# Reshaping a minibinder against methionine synthase

The binder covers a surface of bacterial methionine synthase built from helices and the loops beside them. An exposed phenylalanine and a patch of isoleucines offer hydrophobic footholds, with acidic and other polar side chains around them.

Target sequence: MLELNVLTQSVGELDEEKVLGMLNEFIASNPSEQDAQKVVSACQSGMAIVGDLYEKGEYFVGDLIFAGELLTNAINTLKPVLGNSSSESAGSIVLGTVAGDLHDIGKNIFKSMCEAAGFEVTDLGIDQPATAFVEKVKQLKPDVVGMSGVLTLALEAMKETVDALKEAGLRDSVKIIIGGNPVTKEACVQIGADAFTTNAAEGVKICQEWVK

Starting 93-residue minibinder: SKEKFKNLMNEFLEFLFQVNRSDDPEERRKLARELWKLSKELFKFIREIENLSEEEFFEGMEEIMKEGFGKIGLDYEDYKEELKRRFEKILNQ

In silico complex, binder last:
């Protein structure tokens, strides 16, 4: 039997060879779909370890990017034994960098990690006005709205977007997460978002908790 | 080693830019692995610097980072505070 805790730890340590080796042995055992789903969950749980190590300063941004790619590769490797359940979404996210901000590296890291965790992400792009978020939320009715910004002025644009969602009657239908350099707990409260993070792996965990 | 740091940082930023712009899953996975290796080399370099405070390290490397970010079309000042927080965590473990 595959030891799920060892797999989770190996993902968290970014030990690609050990992870893929364990997955290949598991697949060769001709496992049930139910057991394959447990293995997927164990791999995705490794994201929390990556997030903790990043927060502690033991991991750097390259580790986060590689973790997302490793997790995506691991899940794709398991697809043959997942059957139709491999196509089910964990939830949906509308994501963008707010008006006046052109930065997308942090947003794209978060996007990639969310996709690896099974989320359907609709990425609006950069420099997106509040109306773009409102229109897409009306259209898609996502579980989560994510807003990114690096400039201090991004905080004003985030608040404007939350206010626009509220004015359109949509605020209570979504959870809102904000991220980027200027984001603090105080800014999150004043903006009216539901959570904030500067750690993309932590952000994925928050979104997962929201859609359970 | 300022020259070593400059070379590692420039190469890291170039791969970061390429990963960020790649639409091909196979290409992106290869680039991410190279970026990861460079990230570990930078991390090791930063942690092995002796007898420097966080502020001294950051001040000494700032011009290198400004040049590197500029080469990939980014303004270092927009990332400066995030980098400071990251370096503090790396240097203080």
């Amino acid at each position: 039997m595959l030891e799920l805790n060892v797999l989770t730890q190996s993902v968290g340590e970014l030990d690609e060879e050990k992870v893929l080796g364990m997955l290949n042995e598991f697949i060769a055992s001709n496992p049930s779909e139910q057991d394959a789903q447990k293995v997927v969950s164990a791999c995705q749980s490794g994201m929390a370890i990556v997030g903790d190590l990043y927060e502690k300063g033991e991991y750097f941004v390259g580790d986060l990017i590689f973790a997302g790619e490793l997790l995506t590769n691991a899940i794709n490797t398991l697809k043959p034994v997942l059957g139709n359940s491999s196509s089910e979404s964990a939830g949906s996210i509308v994501l963008g960098t707010v008006a006046g901000d052109l930065h997308d590296i942090g947003k794209n890291i978060f996007k990639s990690m969310c996709e690896a965790a099974g989320f359907e992400v609709t990425d609006l792009g950069i420099d997106q006005p509040a109306t773009a978020f409102v229109e897409k939320v009306k259209q898609l009715k996502p579980d989560v709205v994510g807003m990114s910004g690096v400039l201090t002025l991004a905080l004003e644009a985030m608040k404007e977007t939350v206010d626009a969602l509220k004015e359109a009657g949509l605020r209570d239908s979504v959870k809102i997460i904000i991220g980027g350099n200027p984001v603090t707990k105080e800014a999150c409260v004043q903006i009216g978002a539901d959570a904030f993070t500067t750690n993309a792996a932590e952000g994925v965990k928050i979104c997962q908790e929201w859609v359970k | 080693s300022k020259e070593k740091f400059k070379n590692l940082m420039n190469e890291f930023l170039e791969f970061l830019f390429q990963v960020n712009r790649s639409d091909d899953p196979e290409e992106r996975r290869k680039l991410a692995r190279e970026l990861w290796k460079l990230s570990k080399e930078l991390f090791k370099f930063i942690r092995e610097i002796e007898n420097l405070s966080e502020e001294e390290f950051f001040e000494g490397m700032e011009e290198i980072m400004k040049e590197g970010f500029g080469k990939i079309g980014l303004d270092y000042e927009d990332y400066k505070e995030e980098l400071k927080r990251r370096f503090e965590k790396i240097l203080n473990q």

Every structure and binding outcome here is a prediction, with no affinity experiment behind it. Each step makes one swap in the reference, meaning the best design so far, and is compared with it.

## Helix 4 and the target's Tyr54

Swapping binder Arg86 to Leu lowers computed binding. The arginine lies against target Tyr54 and Phe60 and hydrogen-bonds to both the side chain and backbone of Tyr54. Leucine keeps only the Phe60 contact, though the lost bonds alone need not explain the drop. The starting design remains the reference.

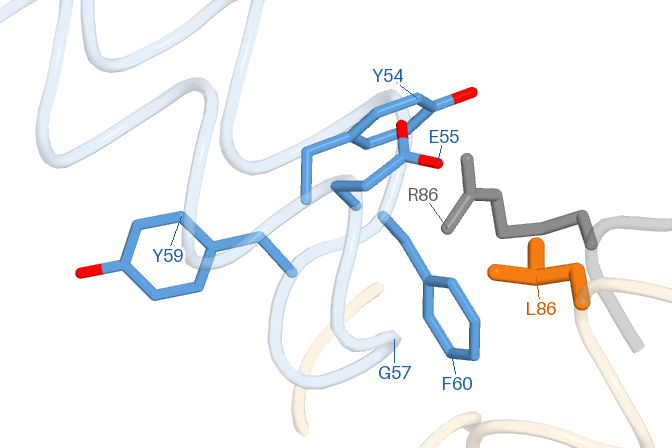
Arg86 to Leu near target Tyr54 and Phe60, with the old side chain gray, the new one orange and target residues blue. Each close-up shows one of several predicted models, with close polar atoms joined by dashes; some don't hold up in repeat predictions, and the text doesn't count them.

With Arg86 to Glu, computed binding is about the same. Glutamate still touches both target rings and hydrogen-bonds to Tyr54, although binder Lys89 loses its salt bridge and hydrogen bond to target Glu55. A positive charge seems dispensable at position 86, but the reference keeps Arg.

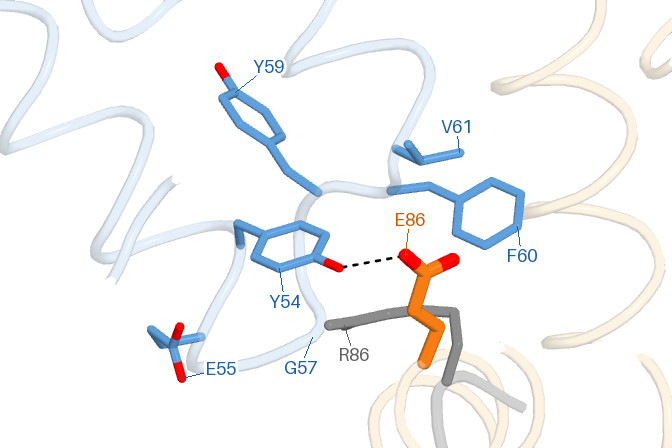
Arg86 to Glu, with target Tyr54, Glu55 and Phe60.

## Helix 1 and the isoleucine patch

Changing Val19 to Trp gives a design predicted to bind more tightly. The small valine only grazes target Ile65, whereas tryptophan spreads across Ile65, Asn108, Ile109 and Ser112. Its broad ring probably covers hydrophobic surface that valine cannot reach, and binder Ala32 now meets Ile65 too. The Trp19 design becomes the reference.

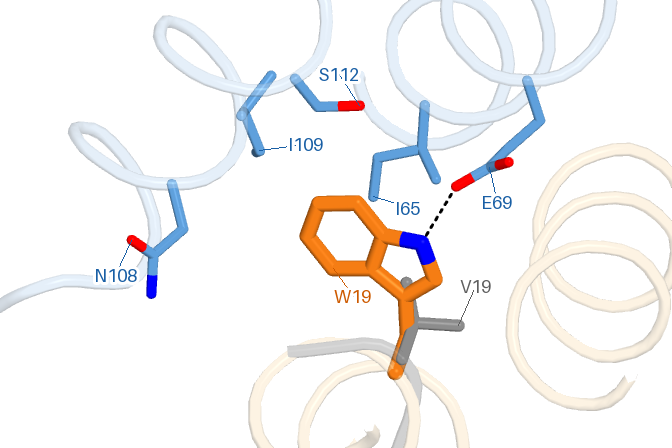
Val19 to Trp, with target Ile65, Asn108, Ile109 and Ser112.

## Helices 4 and 2 along the target's loops and acidic helix

Glu82 to Ala, in helix 4, is predicted to bind more weakly. The glutamate only brushes target Asn181 and Thr198; with alanine, the binder settles differently and position 82 meets Lys56. Binder Asp78 and Tyr79 lose their hydrogen bond and contact, respectively, with target His103, so the cost may come from the rearrangement. Glu82 stays.

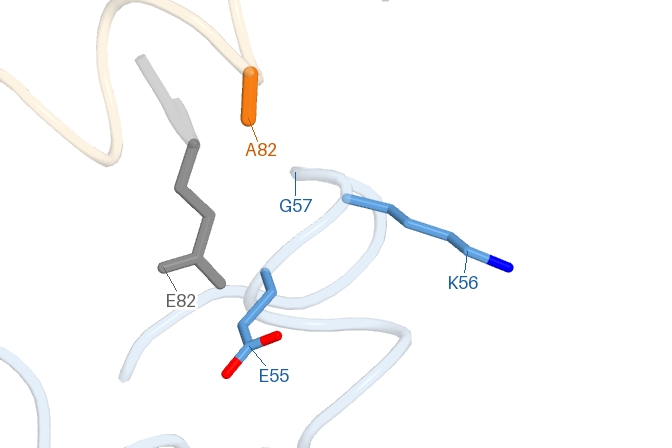
Glu82 to Ala near target Glu55, Lys56 and Gly57, with the old binder laid onto the new pose.

In helix 2, Arg29 to Trp leaves computed binding essentially level. The arginine hardly reaches target Glu69, while tryptophan rests against Glu16, Phe66, Glu69, Leu70 and Asn73. This patch is largely polar, which may be why covering it with a ring earns nothing. The reference is unchanged.

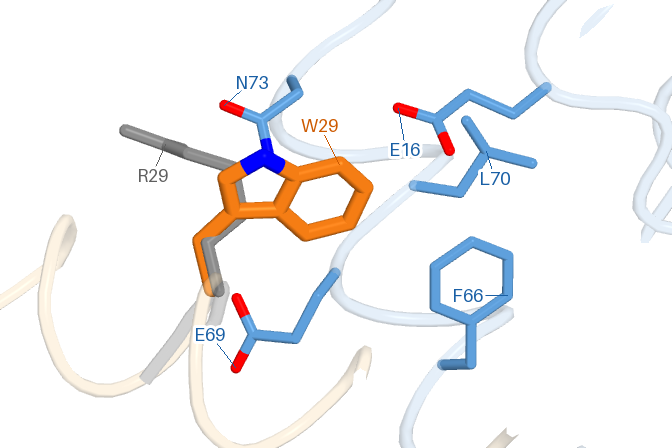
Arg29 to Trp, with target Glu16, Phe66, Glu69, Leu70 and Asn73.

When Phe87 is swapped to Asn in helix 4, computed binding falls sharply. The phenylalanine sits against target Phe60, but the small, polar asparagine has no lasting partner on the target. The binder repositions, and its Asp78, Arg86 and Lys89 each lose a hydrogen bond. The ring plausibly steadies this whole helix, and it is retained.

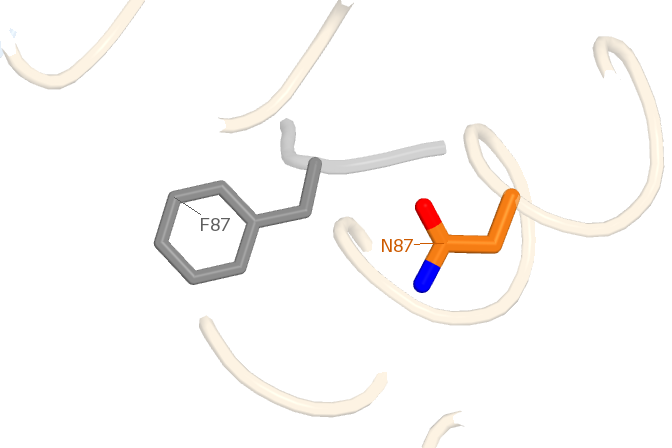
Phe87 to Asn, with the old binder laid onto the new pose and no target residue close enough to draw.

Computed binding goes up with Phe43 to Ile, in helix 2. The phenylalanine contacts target Gly57 and Glu58; isoleucine instead meets Tyr59 and Phe60, more natural partners for a hydrophobic side chain. Binder Leu42 also reaches Phe60 and Arg29 forms a salt bridge with target Glu69, although Ile90 leaves Phe60. The compact, branched shape probably fits this loop better. The reference now carries Trp19 and Ile43.

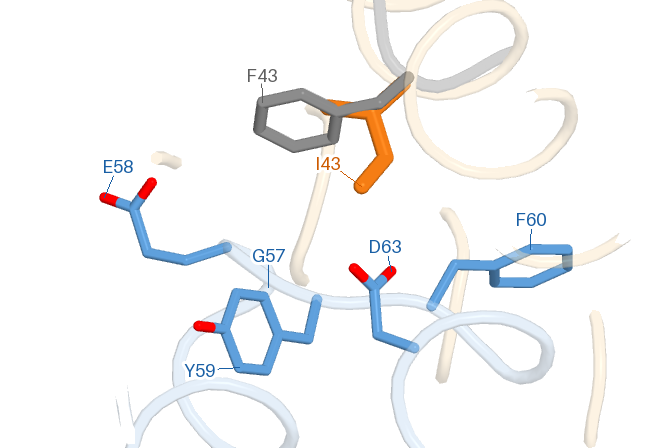
Phe43 to Ile, with target Gly57, Glu58, Tyr59 and Phe60.

At the binder's C-terminus, Gln93 to Trp is predicted to bind far more weakly. Glutamine lies against target Glu58, which tryptophan scarcely touches. Binder Arg47 loses its salt bridge to Glu58, Phe87 leaves target Phe60, and Lys89 loses its hydrogen bond to the Glu55 backbone. A bulky ring may unsettle this charged edge, and the swap is dropped.

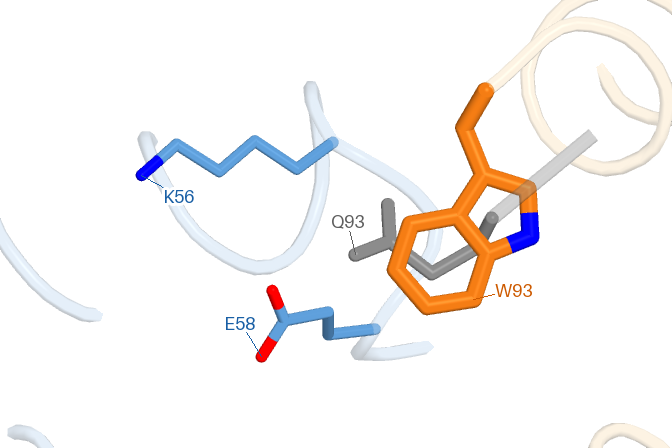
Gln93 to Trp, with target Lys56 and Glu58.

Trp36 to His, in helix 2, makes little difference to computed binding. Like tryptophan, histidine touches target Leu14 and Phe66 and hydrogen-bonds to Asp63, though it no longer lies against that aspartate. A smaller ring that can donate a hydrogen bond appears sufficient. The reference keeps Trp36.

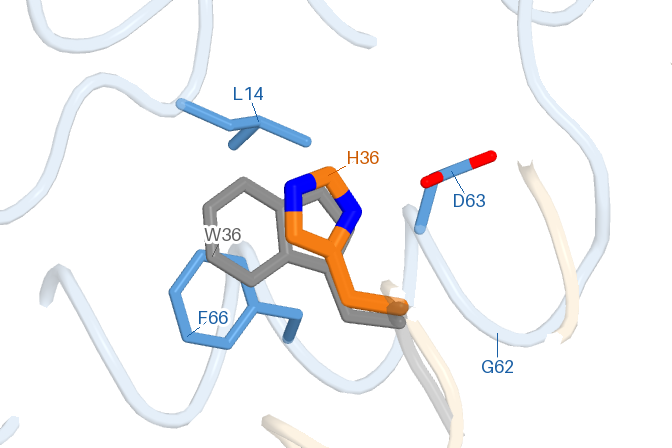
Trp36 to His, with target Leu14, Asp63 and Phe66.

The design with Arg29 to Leu is predicted to bind about as tightly as the reference. Leucine gives up the salt bridge to target Glu69 but touches Phe66, Glu69 and Asn73. Elsewhere, binder Trp19 gains a hydrogen bond to Glu69 and Trp36 loses its bond to Asp63. Position 29 seems tolerant of quite different chemistry, and Arg stays.

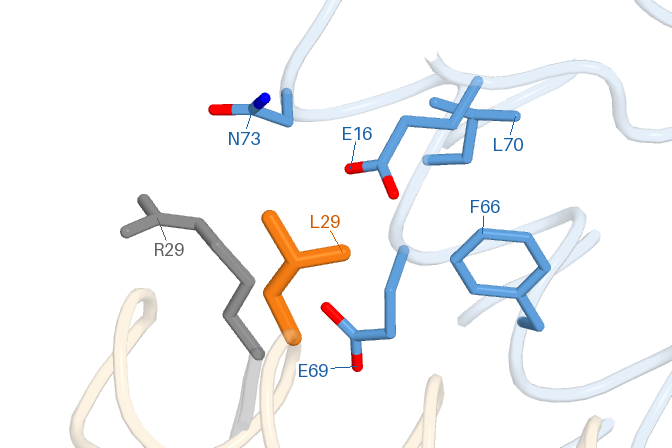
Arg29 to Leu, with target Phe66, Glu69 and Asn73.

## Around the binder's loop and helices 2 and 4

Asn51 to Ser, in a binder loop, leaves computed binding about where it was. Neither residue engages the target consistently, and a new salt bridge between binder Lys40 and target Asp63 brings no evident gain. The swap is not kept.

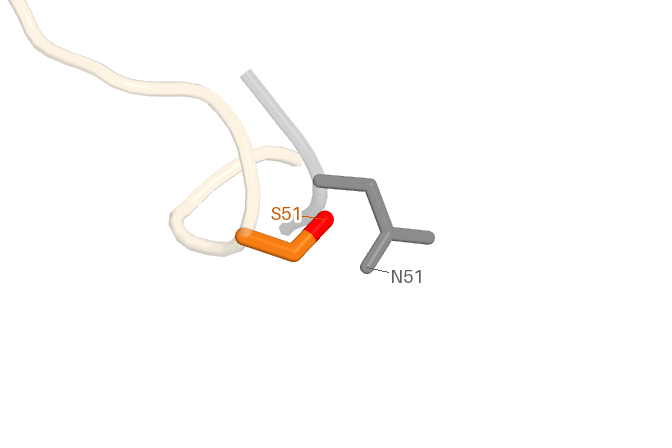
Asn51 to Ser, with no target residue close enough to draw.

For Glu81 to Gln, in helix 4, computed binding holds steady. Neither side chain keeps in touch with the target, so removing the charge probably changes little at the interface. The reference stands.

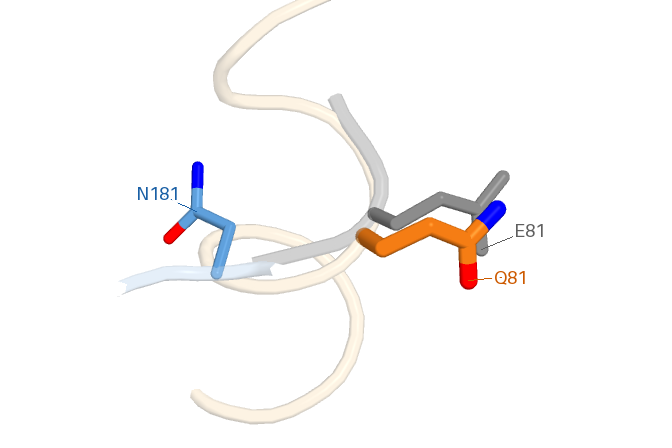
Glu81 to Gln, with target Asn181.

Replacing Leu35 with Arg in helix 2 sends computed binding steeply down. Leucine rests on target Ile65, while arginine finds no stable contact. Binder Ser39 also stops nestling against target Gly62, and Arg29 loses its salt bridge to Glu69. A long, charged side chain likely suits this hydrophobic spot poorly, and Leu35 remains.

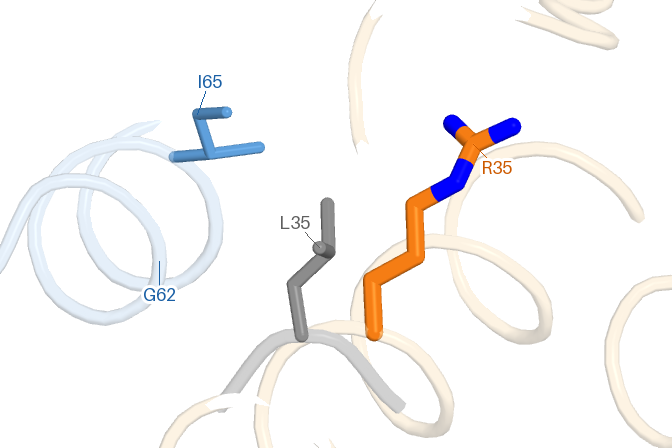
Leu35 to Arg, with target Gly62 and Ile65.

Arg85 to His, in helix 4, has no clear effect on computed binding. Arginine hydrogen-bonds to the backbone of target Asn181, whereas the shorter histidine makes no persistent contact. That bond seems to contribute little, though the reference keeps Arg85.

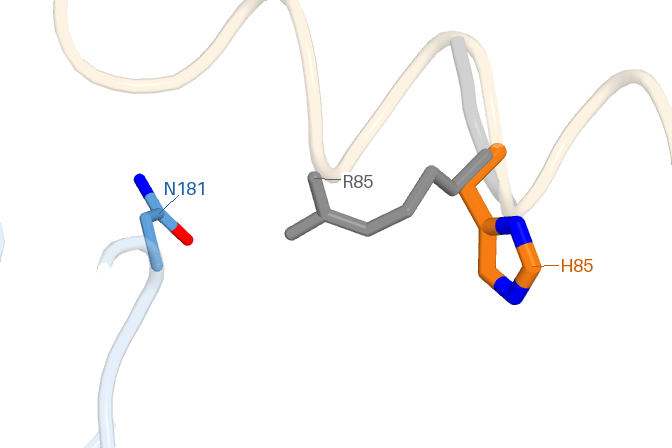
Arg85 to His, with target Asn181.

With Arg86 to Val, the predicted binding roughly matches the reference. Valine keeps the contact with target Phe60 and loses both hydrogen bonds to Tyr54, just as leucine did. Those bonds therefore appear dispensable, at least here. The two swaps are made in different references, and their contacts do not explain why only leucine does worse. Arg86 stays.

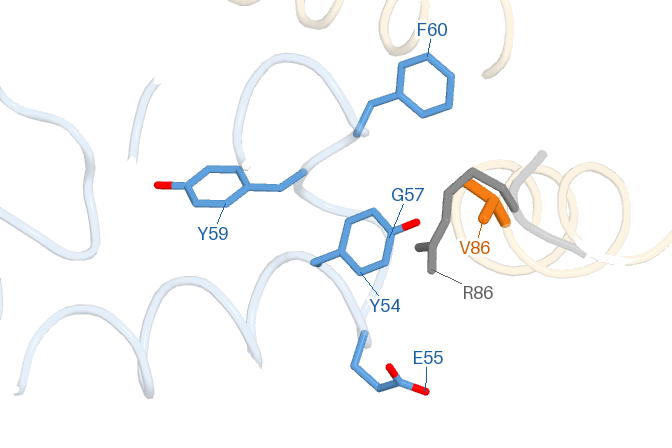
Arg86 to Val, with target Tyr54 and Phe60.

## What the target wants

The best design carries Val19 to Trp and Phe43 to Ile. It is predicted to bind far more tightly than the start, and its interface is modelled with confidence.

Final sequence: SKEKFKNLMNEFLEFLFQWNRSDDPEERRKLARELWKLSKELIKFIREIENLSEEEFFEGMEEIMKEGFGKIGLDYEDYKEELKRRFEKILNQ

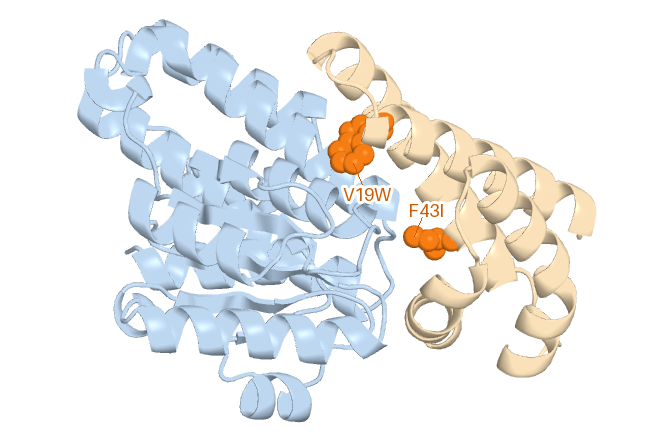
The final complex, with the target pale blue, the binder pale orange and the side chains that differ from the start as orange spheres.

The predictions favor hydrophobic cover on two target sites. The patch around Ile65 and Ile109 suits a large aromatic at binder position 19, with leucine at 35 against Ile65. Target Phe60 suits a compact, branched residue at 43 and phenylalanine at 87. Binder Phe12 and Leu42 also touch Phe60, though neither is varied here.

Polar contacts surround these sites: binder Asn20 with target Asp104 and Asn108, Asp78 with His103, and Arg47 and Gln93 with Glu58. At binder position 36, either Trp or His serves, each hydrogen-bonding to target Asp63. Positions 29, 51, 81 and 85 tolerate the swaps tried, and 86 accepts Glu or Val.

The predictions argue against Arg at 35, Asn at 87 and Trp at 93, and less strongly against Ala at 82 and Leu at 86. Added bulk is favored where it covers the isoleucine patch, but brings no gain beside the target's acidic residues at positions 29 and 93 of the binder.